# Sequence changes in a nanobody designed against a histidine phosphatase

The target was a histidine phosphatase from Alphaproteobacteria, or possibly one domain of it. The site was a largely helical surface with adjoining loops, rich in charged and polar side chains.

Target sequence: MDRLILLRHGKAEADSDSGEDFDRRLAPRGIRESAEMAAQLADMGFRPDVALVSPAARTRGTWESAGPAFPGAETRLDDQLYHADSGTIRRAAQAAGQSCATVMVVGHNPGLQELTIQLLIEGSAPASLVARAQRHFPPAAAAVFLFDSNGRPHFDGLFFPER

Starting nanobody (VHH) sequence: QVQLVESGGALVQPGGSLRLSCAASGFISSINVMRWYRQAPGKEREWVAGIFLLGGFTSYEDSVEGRFTISRDDARNTVYLQMNSLKPEDTAVYYCAAVNWLGGPGDIFYWGQGTQVTVSS

Here is the predicted structure of the unmutated complex.
């Protein structure tokens, strides 16, 4: 795995018709911001070979909105990503990255935000950048890391949907 | 190697307030984040709030943001959850967790025993 893109699902509705968290869909804002974030990532050259997507309605909806920016990407729904901790997310990405260069994960906090912070610290990022990721990782936020030949992560971008 | 003891769970009326405490002891220098989780009957445990021990920044699950506040007392190695404007849907066993990011295949979690919060008219 040469590059990892971490994408938090877009803004979701507070409730679902079933009453289950799993079934909460994207709000209109979440649809728009997911598409805009994907376009920005694609313009920067951050395009996945494979997207590992949590099966929740909001993460699937995020990928539906983002996917048109990444027409060559393989989609993989992964049940383990639903509210996964950072370690589970990292293992899933590493496994997929054995067969492709760029992996995207579409998932949830706190696991995505914490994995972002762990990779920043592991890569010796400046304290101000670590604090920025700790302070804010909103819906539709994206973080990008490059991995060197020793498997060490290097920060490559942190993108928020707001101006 | 890390021990967590929660306290402060009680029966309260809707609209009421409650403060939970989580005292940490043992090898606490390895802990990166402290969190509160809750588990309602018949549901999976869900994350509620977290505080990063480096920098002290906080984060909240959407349904509790604005009503709950996580804080800590560094001198006493204690984390608090101030719960305001309590609703019947906040009824759950609340668990404190300490997370160490040193684990190779994943994070290492230390859990408290849980404390029952019941919001009932």
């Amino acid at each position: 795995m040469d590059r990892l893109i971490l994408l938090r699902h877009g803004k979701a509705e507070a409730d679902s018709d079933s009453g289950e968290d799993f079934d909460r869909r994207l709000a209109p804002r979440g649809i728009r911001e997911s598409a805009e974030m994907a376009a920005q990532l694609a313009d920067m050259g951050f395009r996945p070979d494979v997207a590992l997507v949590s099966p929740a309605a909001r993460t699937r909806g995020t990928w539906e909105s983002a996917g048109p920016a990444f027409p060559g990407a393989e989609t993989r729904l992964d049940d383990q990503l639903y509210h996964a901790d950072s370690g589970t997310i990292r293992r899933a990405a590493q496994a997929a990255g054995q067969s492709c260069a760029t992996v995207m994960v579409v998932g949830h906090n706190p696991g995505l935000q914490e994995l972002t912070i762990q990779l920043l610290i592991e890569g010796s990022a400046p304290a101000s950048l670590v604090a920025r990721a700790q302070r804010h990782f909103p819906p539709a936020a994206a973080a990008v890391f490059l991995f060197d030949s020793n498997g060490r992560p290097h920060f490559d971008g942190l993108f928020f949907p707001e101006r | 190697q890390v021990q967590l003891v929660e306290s402060g769970g009680a029966l309260v009326q809707p609209g009421g307030s409650l403060r939970l405490s989580c005292a940490a002891s043992g090898f606490i220098s390895s802990i990166n984040v402290m969190r509160w989780y809750r588990q309602a009957p018949g549901k999976e445990r869900e994350w509620v709030a977290g505080i990063f021990l480096l920098g002290g920044f906080t984060s909240y699950e959407d349904s509790v943001e604005g009503r709950f506040t996580i804080s800590r007392d560094d001198a006493r190695n204690t984390v608090y959850l101030q719960m305001n404007s309590l609703k019947p849907e906040d009824t759950a066993v609340y668990y404190c967790a300490a997370v160490n990011w040193l684990g190779g295949p994943g994070d290492i979690f230390y859990w408290g025993q849980g404390t029952q919060v019941t919001v009932s008219s």

All structures and binding effects were computed, not measured, and may be mistaken. Residues were numbered sequentially along each chain, not by an antibody scheme. Each design was made by mutating the parent, the highest-ranked nanobody at that point. The first parent was the starting sequence, which could not be placed reliably on the target.

1. F52T, in CDR2, was predicted to bind worse and was discarded. The mutation replaced an aromatic ring with a small, polar side chain. Neither parent nor variant had a dependable binding geometry, so contacts could not explain the result.

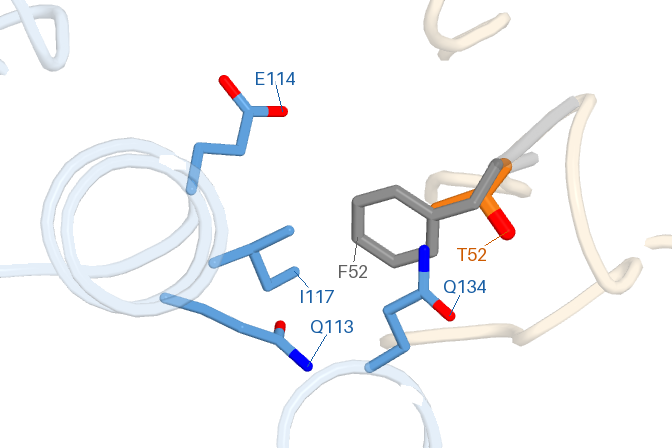
Close-up of F52T, with the old side chain in gray, the new one in orange and target residues Q113, E114, I117 and Q134 in blue. Here and below, any dashes link polar atoms that lie close in one sampled model; some don't hold up in repeat predictions, and the text doesn't count them.

2. R35L, in CDR1, ranked lower than the parent and was set aside. Leucine removed a positive charge and shortened the side chain, but with both complexes uncertain, no lost partner could be identified.

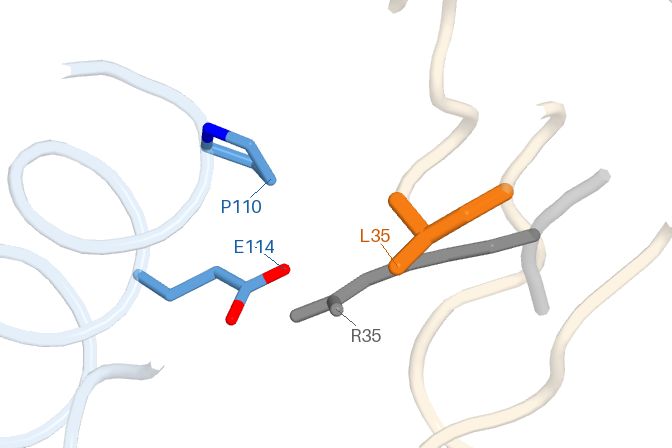
R35L is shown with target residues P110 and E114.

3. V33Y in CDR1 and D107P in CDR3 were together disfavored by the calculation, and the starting sequence remained the parent. One mutation added bulk, while the other removed a charge and constrained the backbone. There were still no reliable contacts, and the two effects could not be separated.

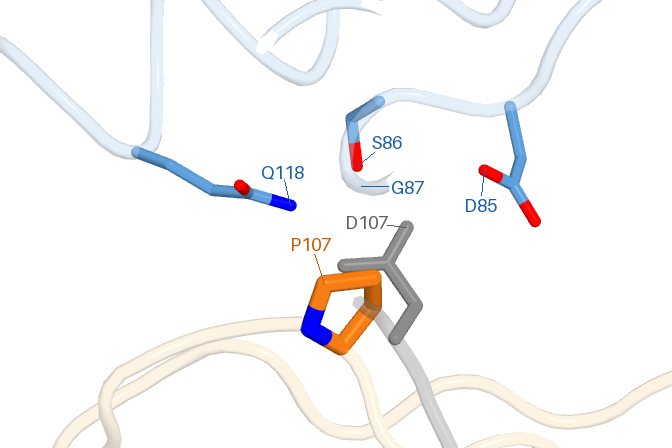
D107P is shown with target residues D85, S86, G87 and Q118.

4. F57Y, in CDR2, was predicted to bind better and was carried forward. The nanobody now took up a well-defined position, with Y57 resting against target residues A131, Q134 and R135. Tyrosine kept the ring and added a hydroxyl, which plausibly suited a patch combining a small nonpolar residue with long polar ones. Without a reliable parent complex for comparison, the hydroxyl's exact role was unclear.

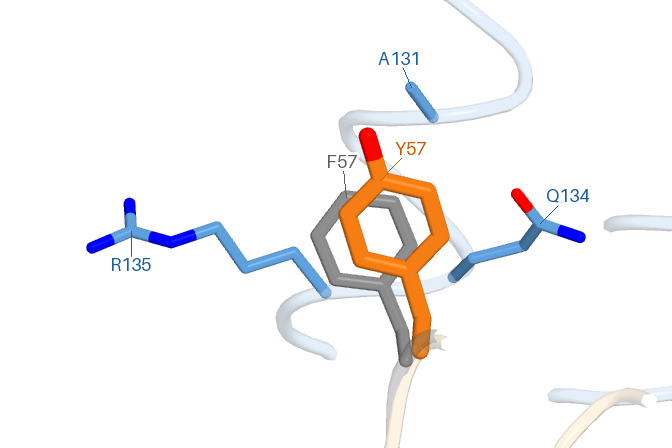
F57Y is shown with target residues A131, Q134 and R135.

5. S59P, also in CDR2, ranked far lower and was rejected. In the parent, S59 only grazed target Q113, yet the variant could no longer be placed with confidence. So light a contact seemed insufficient to explain the loss. More probably, proline distorted the backbone near the binder's Y57.

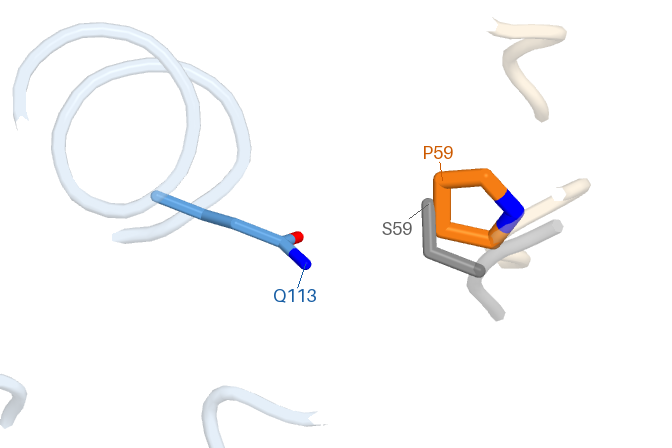
S59P is shown with target residue Q113.

6. R35Y made the nanobody less likely to bind, by the model, and was dropped. R35 had lain against target P110 and formed a salt bridge with target E114, whereas the variant had no settled position. Tyrosine offered a surface for packing but no positive charge, suggesting that the pairing with E114 mattered.

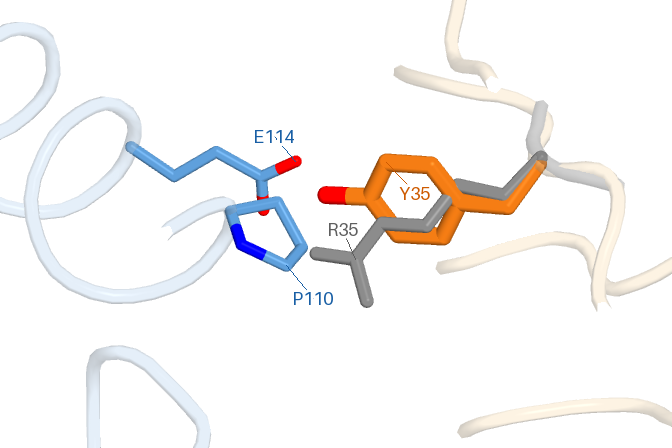
R35Y is laid onto the parent's pose, with target residues P110 and E114.

7. F52S was strongly disfavored by the calculation, so the parent was retained. The F52 ring had nestled among target Q113, E114, I117 and Q134, and with serine the binding geometry became uncertain. Serine was probably too small and polar to cover I117 and the carbon portions of its neighbors, a reading that also fitted the earlier threonine.

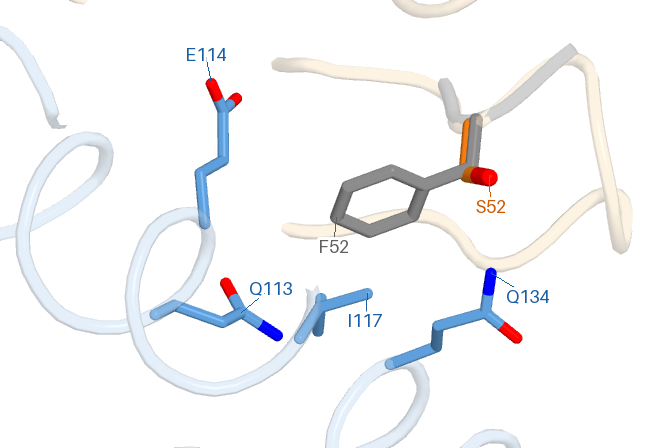
F52S is laid onto the parent's pose, with target residues Q113, E114, I117 and Q134.

8. N100R, in CDR3, was predicted to be beneficial and became part of the parent. Neither asparagine nor arginine touched the target consistently, so the contacts did not explain the gain. An effect on loop shape or long-range electrostatics was possible but untested.

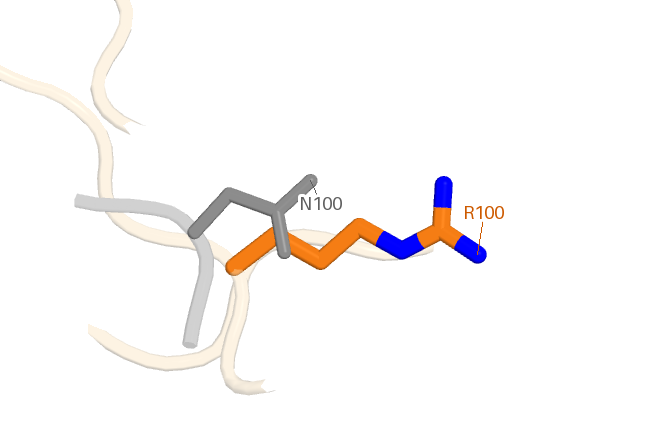
N100R is shown with no target residue near enough to be drawn.

9. W101V and G104Y, both in CDR3, gave a design predicted to bind much worse, and neither was kept. W101 had covered target E114, I117 and Q118 and hydrogen-bonded to E114, while G104 had brushed target R90. The variant could not be positioned reliably. Valine lacked the breadth and hydrogen-bond donor of the tryptophan ring, and tyrosine may have crowded a turn suited to glycine. Either change, or both, could have been responsible.

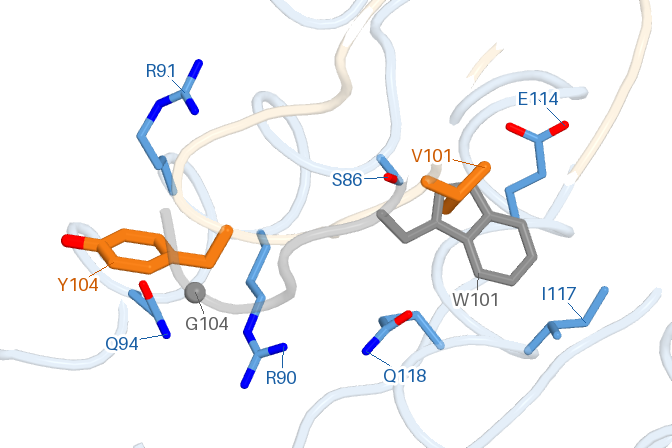
W101V and G104Y are shown with target residues S86, R90, R91, Q94, E114, I117 and Q118.

10. F52H ranked far below the parent and was discarded. The packing of F52 against target Q113, E114, I117 and Q134 gave way to an ill-defined complex. Histidine preserved a flat ring, but a smaller and more polar one. Taken with threonine and serine, this suggested that the position needed hydrophobic bulk and that aromatic character alone was not enough.

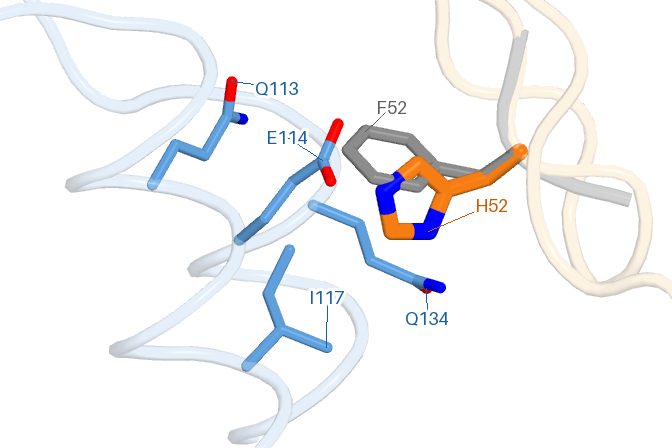
F52H is laid onto the parent's pose, with target residues Q113, E114, I117 and Q134.

11. R35L, now made in the parent carrying F57Y and N100R, was predicted to be strongly deleterious and was rejected. Leucine could not reproduce the salt bridge from R35 to target E114, and no dependable complex emerged. Aliphatic and aromatic replacements had both ranked lower, pointing to charge as the likely requirement.

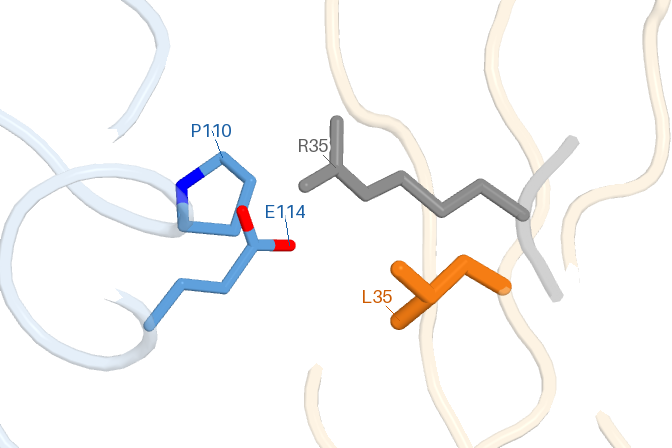
R35L is shown with target residues P110 and E114.

12. Y57F in CDR2, combined with F109Y in CDR3, left the nanobody much less likely to bind, by the model, and the parent stood. Y57 had contacted target A131, Q134 and R135, and F109 had leaned on target D85, but the variant's placement was uncertain. Reversing the favorable F57Y mutation was a plausible cause, although the share due to F109Y could not be isolated.

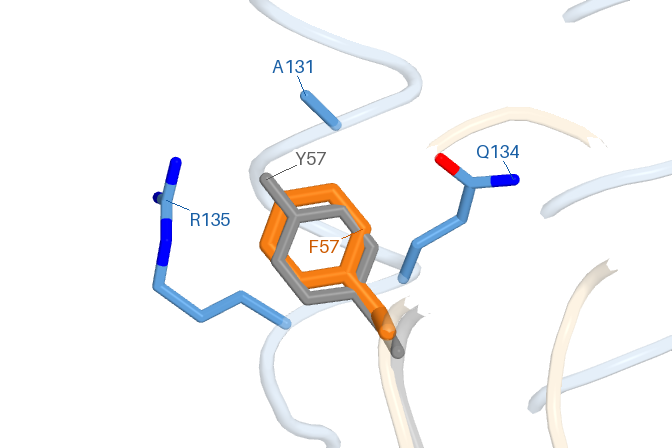
Y57F is shown with target residues A131, Q134 and R135.

13. D107V, in CDR3, was favored by the calculation and was kept. D107 had hydrogen-bonded to target S86 and Q118, but it had also held a negative charge close to target D85 and E114. Valine gave up those bonds and made only light contact with target S86, G87 and Q118, while the binder's P105 gained packing against target R90 and R91. Relief of repulsion, perhaps with a better-seated loop, appeared to outweigh the lost bonds. D107P had removed the same charge, but it came with a backbone constraint, a second mutation and a different parent.

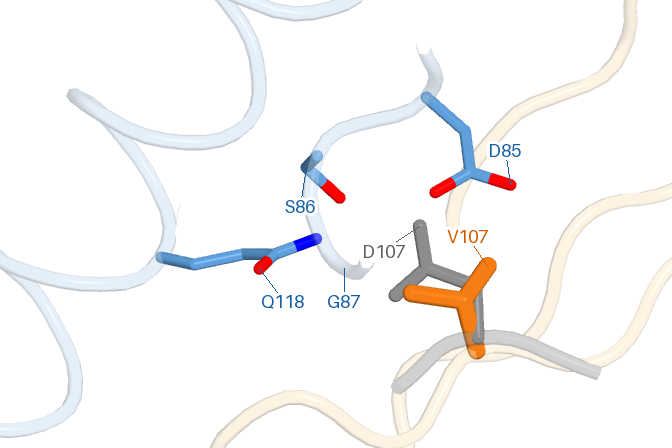
D107V is shown with target residues D85, S86, G87 and Q118.

14. S59T in CDR2 and V99D in CDR3 together ranked much lower and were dropped. T59 kept the serine's slight contact with target Q113 and also skimmed Q134. V99 had just reached target E114, and D99 now placed a like charge beside it. Elsewhere, the salt bridge between binder E61 and target R24 was lost. Repulsion at E114 was the likelier cause, in keeping with D107V, but neither mutation was tested alone.

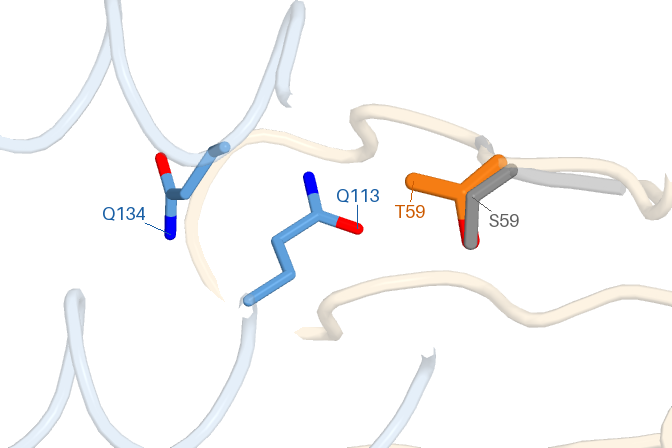
S59T is shown with target residues Q113 and Q134.

15. With L53S in CDR2 and P105T in CDR3, the nanobody was predicted to bind better, and both mutations were retained. Position 53 had no persistent target contact before or after. T105 preserved the proline's packing against target R90 and R91 and its backbone hydrogen bond to R91, but lost the contact with G87. These contacts did not explain the gain, and neither mutation could be credited separately.

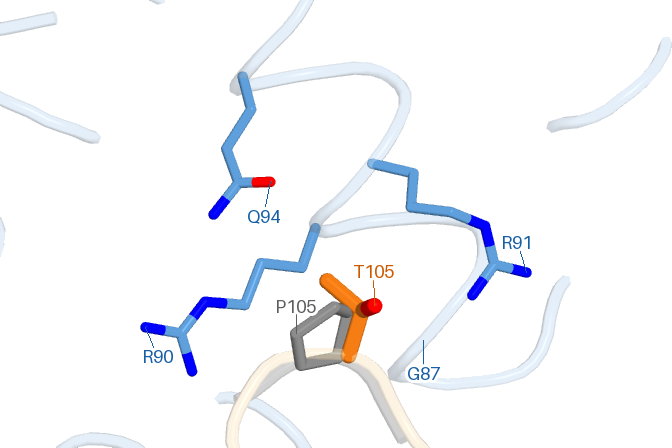
P105T is shown with target residues G87, R90, R91 and Q94.

Design 15 ranked highest overall. It carried L53S, F57Y, N100R, P105T and D107V, had a confidently modelled interface, and was predicted to bind far better than the starting nanobody.

Final sequence: QVQLVESGGALVQPGGSLRLSCAASGFISSINVMRWYRQAPGKEREWVAGIFSLGGYTSYEDSVEGRFTISRDDARNTVYLQMNSLKPEDTAVYYCAAVRWLGGTGVIFYWGQGTQVTVSS

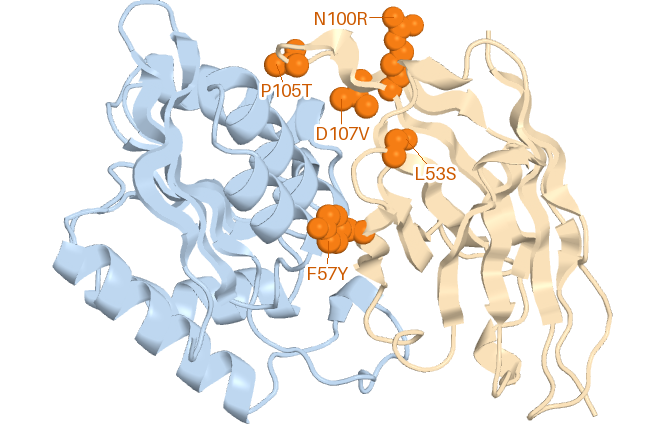
The whole final complex is shown with the target in pale blue, the binder in pale orange and the side chains that differ from the start as orange spheres.

Taken together, the predictions favored a binder that covered the helical patch around target I117 with large aromatic side chains, F52 and W101, and met target E114 with the positive charge of R35. They preferred tyrosine to phenylalanine at position 57, which in the final complex also hydrogen-bonded to target R135. Valine was preferred to aspartate at 107, and arginine to asparagine at 100, the latter without a contact to explain it.

Other contacts supported this core in the final model, although their individual importance was not established. The binder's L54, G104 and T105 made backbone hydrogen bonds with target Q134, R90 and R91, respectively, and F109 rested on target D85. In the framework, W47 lay against target P110, D62 formed a salt bridge with target R8, and E61 formed another with target R24 despite sitting near the target's acidic D21.

The changes to avoid, by these predictions, were smaller or more polar residues at binder position 52, uncharged residues at 35, proline at 59, and the combination of a smaller residue at 101 with a bulky one at 104. Acidic CDR3 side chains near target D85 and E114 also appeared unfavorable, even where they could form hydrogen bonds.